Researcher: A phenylalanine sits beside a run of lysines and an arginine on our target, a short-subunit dehydrogenase from Weeksellaceae.

The target sequence is: MNIIVTGASRGIGYDVVLEFSKSRDNRIIAIARDYDKLIELQKKCFENYQNKIEIVKFDITTDVIHNNELLNVLKEIETVDIFINNAGILINKKFENLSQEDWSLTFATNVFGPINLIKLIYPKLKNSGFAHIVNISSIGGLERSKKFSGLSAYSASKAALINLTECMAEEFLEDNIFCNCLSLGAINTQMFKEAFPSYNAEISSAEISKFICDFSKKYRKFFNGKVIPIAVSTP

The starting minibinder, 82 residues long, is: SSPESRRLVRAVLEMLRQPSGLAVLLYLMFENGDLDEDDVEAAGSREEVVDLAARAFLRMVGAPDDEEALEELKAAVRRAMS

The two are predicted to dock like this:
């Protein structure tokens, strides 16, 4: 499968690339700002799994049509089967202290950058025959979820991404492109624990990358236009 | 079906009221081998996918031959997917 992952230099995106690289049939394009971390990831994927991933230094807030490295890598593939939209930033400031620049940077990274990248790769998503866009969001972006002081720009940007997921799923259905959102965070799992005590209802931080990969591929026939809150435990 | 099997069927039905419940149950079924990726990939229709999941749920709860529960689970999976 041809797979693109943004925000790949650290955290969830880094681990998602590692997990996908376990299959040598996967061609992976890892995109991030921190090129040294991308080199480290590429080396690890090759050493552990004999998968030579492709890496692209790209700031998602900049114009996609002006990044020659990105364009050159994309020229080499006819299809994109899975797009993991994980790039994002969180600026924690009280509402009265959020500058216009803080808001602009948050939305450029979390909303507009992903839109522009999806537009650029859209012909390749269509050529897949059954592509899947997976947007990584947070519980704070969900309607009626608990909100936290200092996170208004972040939470608003993630709510925009959630709504965009539903819009894209409807519009892209005729091209067999599914679009879903995973909203990660703390969720009450008590009913699950009571019903299935031998199973773990929370997905550990170590397992979340495997879940995202399986969701994007193994479960792709089960969901379209869904916003799915997923319980994530911390060590 | 046993009283325990019926309790577990009701728990699965409750979880399936939300797409998040379907996602977690799929994770468990694939991890335990109750659902096979090749079978899901070979499914040519939405109803075949629904049937595969509902039957896997019945196997997980120990009630593989419960036709009434099968139809309830199929309806719940359809709703979670829609």
């Amino acid at each position: 499968m041809n797979i693109i992952v943004t925000g790949a230099s650290r955290g969830i995106g880094y681990d998602v690339v590692l997990e996908f690289s376990k299959s040598r049939d996967n061609r992976i394009i890892a995109i991030a700002r921190d090129y040294d971390k991308l080199i480290e990831l590429q080396k690890k994927c090759f050493e552990n799994y004999q998968n030579k991933i492709e890496i692209v230094k790209f700031d998602i807030t900049t114009d996609v049509i002006h990044n020659n490295e990105l364009l050159n890598v994309l020229k080499e593939i006819e299809t994109v089967d899975i797009f993991i939209n994980n790039a994002g930033i969180l600026i924690n400031k009280k509402f009265e202290n959020l500058s216009q620049e803080d808001w602009s940077l948050t939305f450029a990274t979390n909303v507009f950058g992903p839109i522009n990248l999806i537009k650029l790769i859209y012909p390749k998503l269509k050529n897949s025959g059954f592509a899947h866009i997976v947007n990584i969001s947070s519980i704070g972006g969900l309607e009626r979820s608990k909100k936290f002081s200092g996170l208004s720009a972040y939470s608003a940007s993630k709510a925009a991404l959630i709504n965009l997921t539903e819009c894209m799923a409807e519009e892209f259905l005729e091209d067999n492109i599914f679009c879903n959102c995973l909203s990660l965070g703390a969720i009450n799992t008590q009913m699950f624990k009571e019903a299935f005590p031998s199973y773990n209802a929370e997905i550990s931080s170590a397992e979340i990358s495997k879940f995202i990969c399986d969701f994007s591929k193994k479960y792709r026939k089960f969901f379209n236009g869904k916003v799915i809150p997923i319980a994530v435990s911390t060590p | 079906s046993s009283p325990e099997s019926r309790r577990l069927v009701r728990a699965v039905l409750e979880m399936l009221r939300q797409p998040s419940g379907l996602a977690v149950l799929l994770y468990l079924m694939f991890e335990n081998g109750d659902l096979d990726e090749d079978d899901v990939e070979a499914a040519g229709s939405r109803e075949e996918v629904v049937d595969l999941a509902a039957r896997a749920f019945l196997r997980m709860v120990g009630a593989p031959d419960d036709e009434e529960a099968l139809e309830e689970l199929k309806a719940a999976v359809r709703r979670a997917m829609s």

How do they meet?

Modeller: Every structure and outcome here is a computed prediction, not a measurement. That phenylalanine is target F222, part of an aromatic patch with Y219 and F223. Binder helix 2 reaches from there to target F192 and Y199, while helix 1 covers target F196. Helix 3 meets the basic residues, and helices 4 and 5 help enclose target F222.

Researcher: What does F30W do in binder helix 2?

Modeller: Its predicted effect is negative, so the starting design remains the current lead. Tryptophan lies against target K218 and Y219 just as phenylalanine does, and binder E37 gains a salt bridge to target K218. These contacts don't explain the loss.

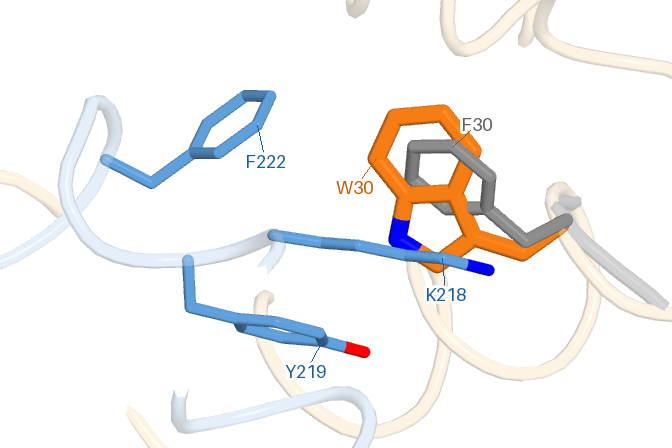
Binder change F30W, with the old side chain gray, the new one orange, and target K218, Y219 and F222 blue. The close-ups each come from a single predicted structure, whose polar contacts are dashed; only those that persist from model to model count as bonds in the text.

Researcher: And N32R, on the same helix?

Modeller: It outperforms the start in silico and becomes the current lead. Both side chains touch and hydrogen-bond to target Y199. Arginine's longer reach may make that pairing easier, though no new partner appears.

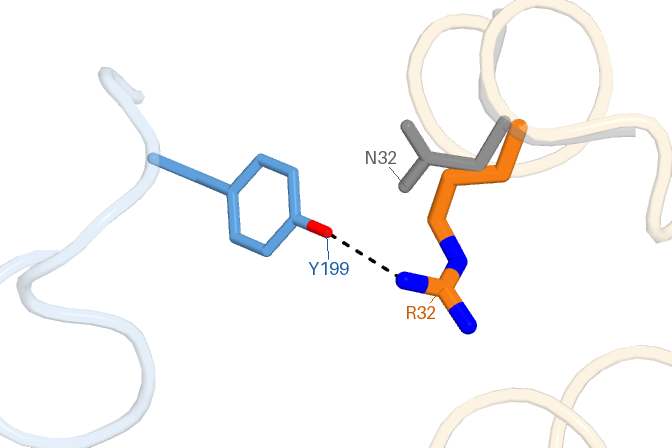
Binder change N32R beside target Y199.

Researcher: What about A23Y, also in helix 2?

Modeller: It is predicted to be very harmful and is dropped. Alanine rests against target F223, whereas tyrosine cannot be placed reliably. Possibly a space that suits a methyl group is too tight for a ring.

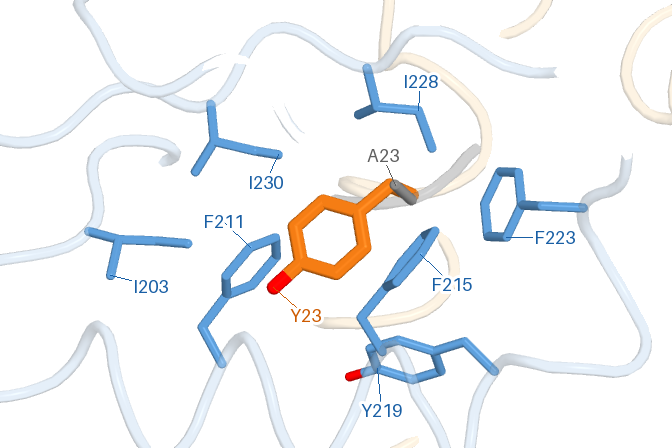
Binder change A23Y among target residues including F211, Y219 and F223.

Researcher: How does V24I fare next door?

Modeller: This variant is predicted to bind more tightly, so I24 joins R32 in the current lead. Isoleucine keeps valine's contact with target F192 and also reaches target I203. Its extra carbon plausibly fills hydrophobic space between them.

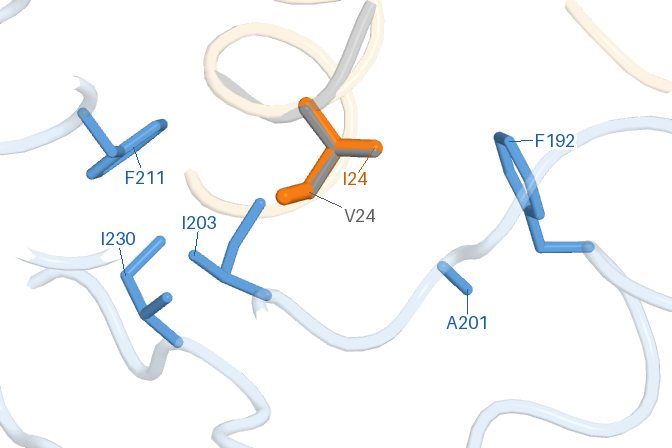
Binder change V24I with target F192, A201, I203, F211 and I230.

Researcher: What happens with A11L in helix 1?

Modeller: It underperforms in silico, and alanine stays. Alanine only grazes target A195, while leucine presses against it, so fuller contact alone doesn't make a better design.

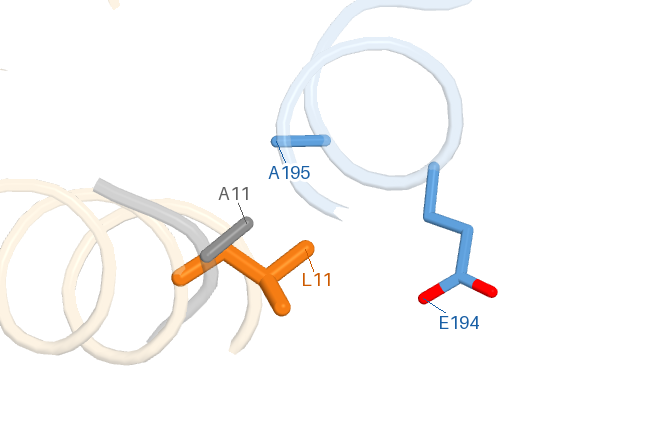
Binder change A11L near target E194 and A195.

Researcher: And V12G, one position along?

Modeller: The predicted effect is positive, and the current lead now carries G12, I24 and R32. Valine sits against target F196, which glycine hardly reaches. Removing bulk may let helix 1 settle better, despite glycine's usual cost to a helix. Consistent with that, binder A11 now rests on target A195 and F196.

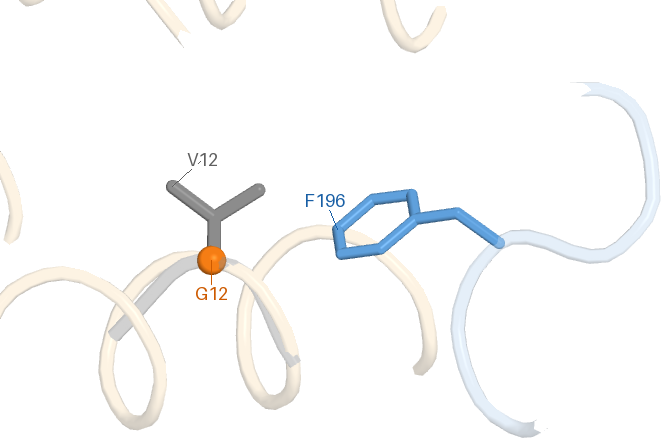
Binder change V12G beside target F196.

Researcher: What does the round with V49T in helix 4 show?

Modeller: The change is predicted to be harmless, with no advantage, so valine stays. Threonine has a similar shape but adds a hydroxyl. It keeps the contact with target F222 and loses the one with K221, while binder E14 picks up target M191.

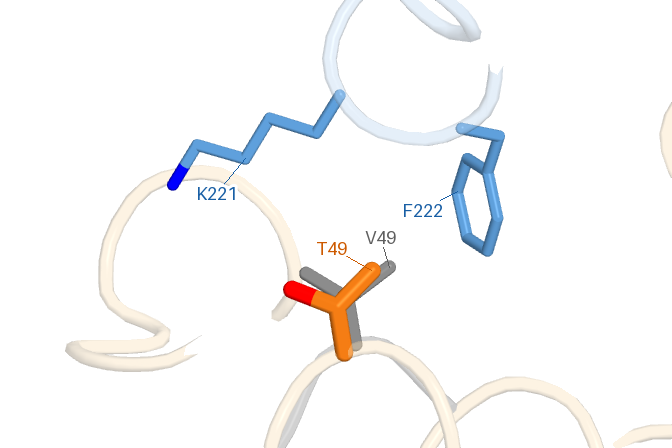
Binder change V49T with target K221 and F222.

Researcher: How does A23Y behave in the current lead, with I24 and G12 present?

Modeller: It is predicted to bind far more weakly, so alanine stays. Tyrosine now touches target F211 and Y219 as well as F223. Despite some contacts gained elsewhere, binder Y27 loses target F211, and binder E31 loses its salt bridge to target K210. The ring seems to make room at its neighbours' expense.

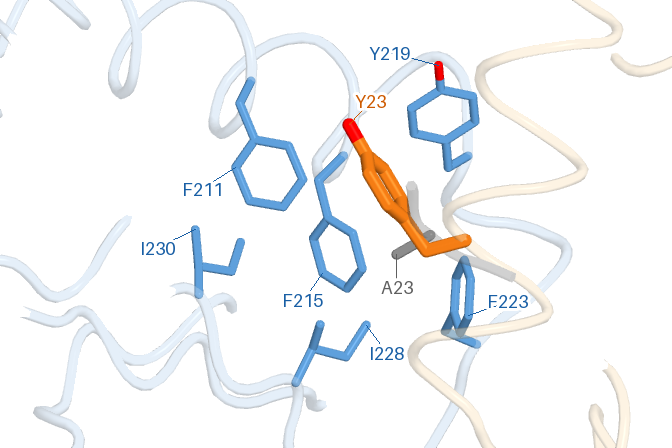
Binder change A23Y with target F211, F215, Y219, F223, I228 and I230.

Researcher: Back in helix 1, what about A11I?

Modeller: That change is predicted to be harmful and is not kept. Alanine touches target A195 and F196, whereas isoleucine touches M191 and A195. Binder L8, E14 and L28 gain contacts, which suggests a shifted fit that brings no benefit.

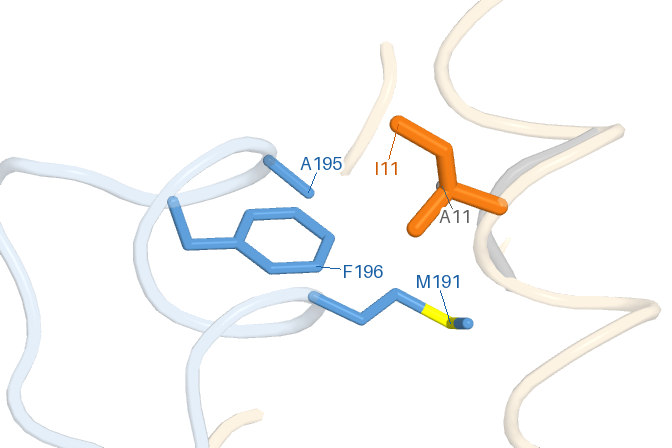
Binder change A11I near target M191, A195 and F196.

Researcher: And R6Q, earlier in that helix?

Modeller: The predicted effect is neutral, leaving the current lead as it is. Neither side chain makes lasting contact with the target, which probably explains why removing the charge matters little.

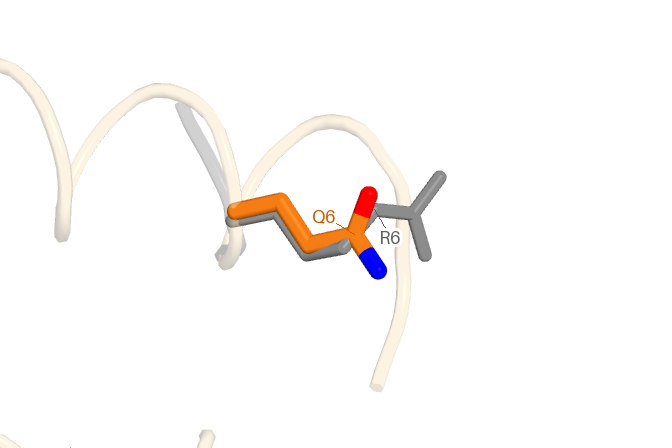
Binder change R6Q, with no target residue close enough to be drawn.

Researcher: What does G12A do?

Modeller: It performs about equally in silico, and glycine stays. Glycine's faint touch on target F196 gives way to no steady contact, though binder L25 now meets that ring. With valine disfavored, this position appears to prefer a small residue.

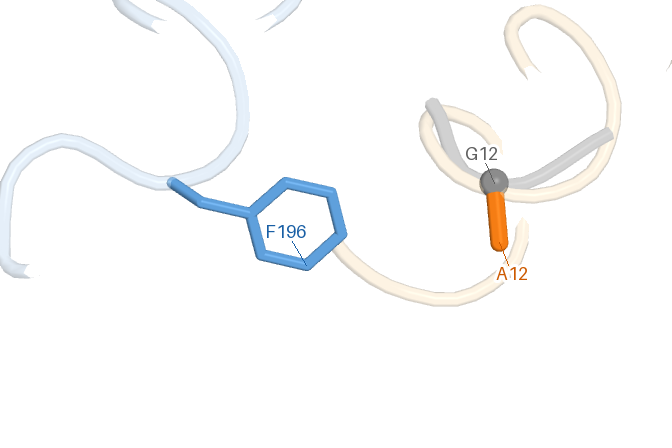
Binder change G12A beside target F196.

Researcher: How about M15I, further along helix 1?

Modeller: It is predicted to be harmless but is not carried forward. Methionine and isoleucine both lie against target F192 and F196, so either hydrophobic shape seems able to cover these rings.

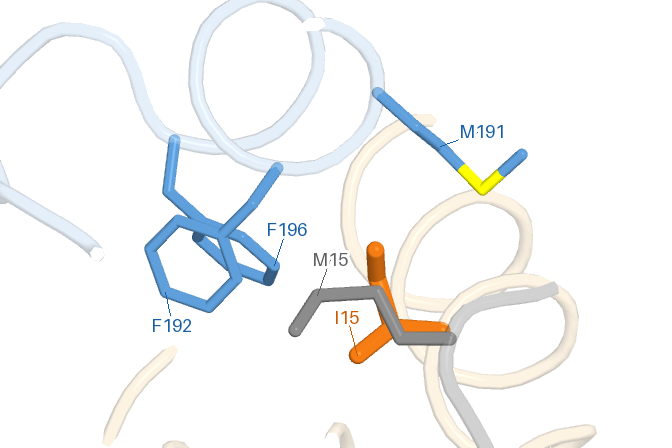
Binder change M15I with target M191, F192 and F196.

Researcher: What comes of A11V?

Modeller: The variant is predicted to bind more weakly and is set aside. Valine retains alanine's contact with target A195 but loses F196, as isoleucine does. Both branch close to the backbone, which helices tend to disfavor, although that cannot account for leucine's result.

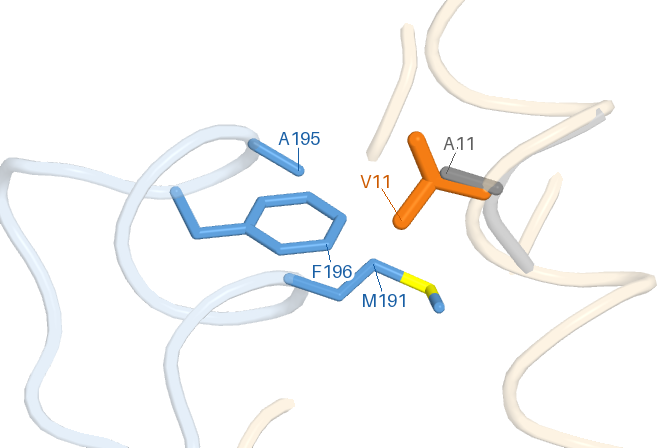
Binder change A11V near target M191, A195 and F196.

Researcher: And A11R at the same position?

Modeller: Its predicted effect is neutral, so alanine remains. Arginine also keeps target A195 and loses F196, so neither size nor that lost contact explains the series. Perhaps its flexible chain can bend toward solvent, while branched hydrophobic groups crowd the interface.

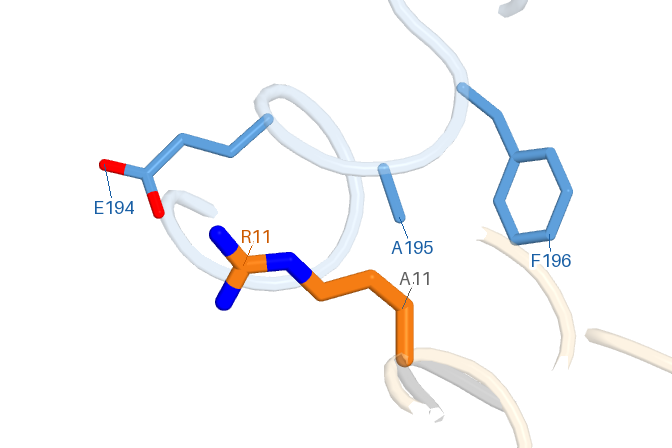
Binder change A11R near target E194, A195 and F196.

Researcher: What does E37D do in helix 3?

Modeller: It roughly matches the current lead in silico and is not adopted. The shorter aspartate still touches target K218 but gives up glutamate's salt bridge to target K217. That bridge appears dispensable, as ion pairs competing with water often are.

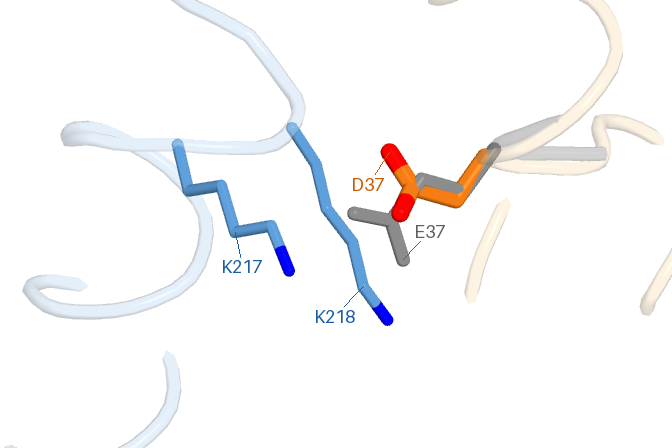
Binder change E37D with target K217 and K218.

Researcher: What about M81K in helix 5?

Modeller: The predicted effect is strongly negative, and methionine stays. Lysine preserves the contact with target F222 and adds a hydrogen bond to the backbone of target K221. A likely cost is placing a positive charge against a hydrophobic ring, close to target K221 and K226.

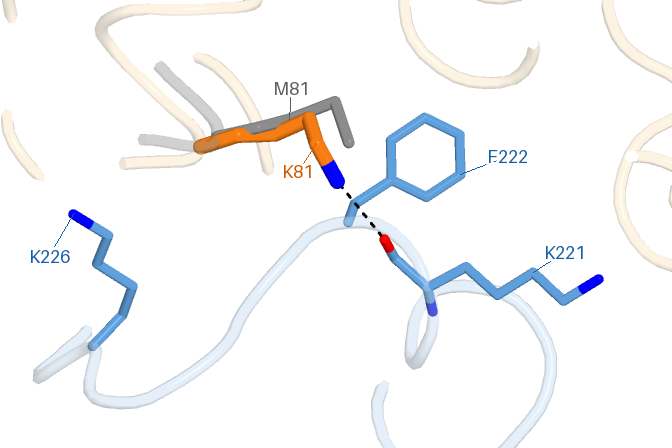
Binder change M81K with target K221, F222 and K226.

Researcher: And L22W in helix 2?

Modeller: It underperforms in silico, so leucine stays. Tryptophan keeps leucine's contacts with target F222 and F223 and adds a hydrogen bond to the F222 backbone. Some contacts appear elsewhere, but binder L26 loses target Y219 and binder A53 loses target F222. The large ring may disturb the surrounding fit.

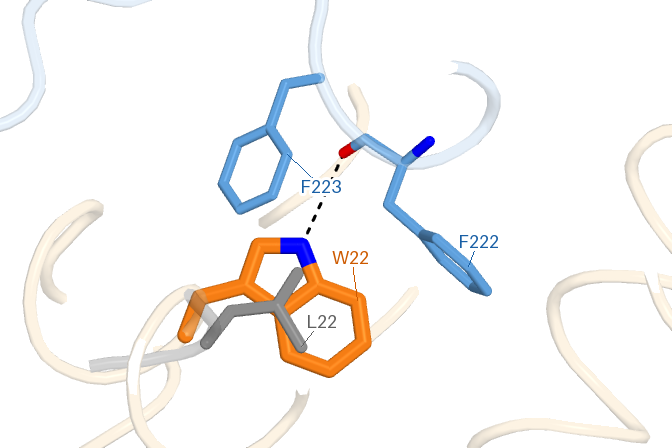
Binder change L22W beside target F222 and F223.

Researcher: Which design comes out best overall?

Modeller: The one carrying V12G, V24I and N32R. It far outperforms the start in silico, and its interface is predicted with confidence.

Its sequence is: SSPESRRLVRAGLEMLRQPSGLAILLYLMFERGDLDEDDVEAAGSREEVVDLAARAFLRMVGAPDDEEALEELKAAVRRAMS

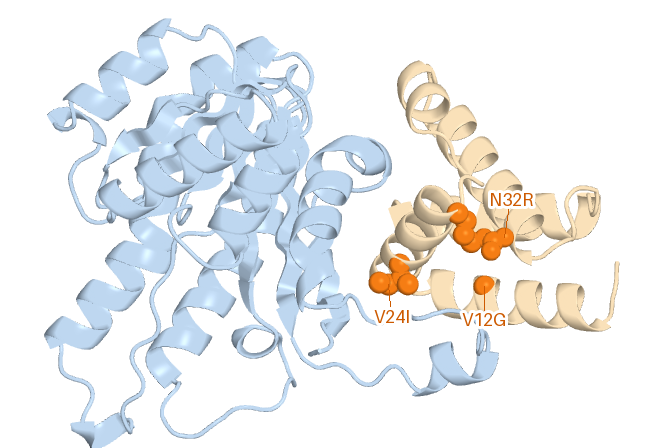
The whole final complex, with the target pale blue, the binder pale orange, and the changes V12G, V24I and N32R as orange spheres.

Researcher: So what does this target want from a binder?

Modeller: The predictions favor closely fitted hydrophobic cover for its aromatic rings. Binder L22, A23, L26, F30, V49, A53 and M81 cover target Y219, F222 and F223. Binder L8, A11, M15, I24, L28 and F57 cover target F192 and F196, and binder Y27 lies against target I203 and F211 while hydrogen-bonding to target E207. Binder E31, E37 and E41 pair with target K210, K217 and R220, respectively, though aspartate also serves at 37.

On the binder, the predictions favor glycine or alanine at 12, alanine at 23, isoleucine at 24 and arginine at 32. The reasons for those last two remain uncertain, because their respective contacts with target I203 and Y199 are not steady in the best design. There is latitude for glutamine at 6, arginine at 11, isoleucine at 15 and threonine at 49. The predictions disfavor branched hydrophobic residues at 11, tryptophan at 22 or 30 and, most strongly, tyrosine at 23 and lysine at 81.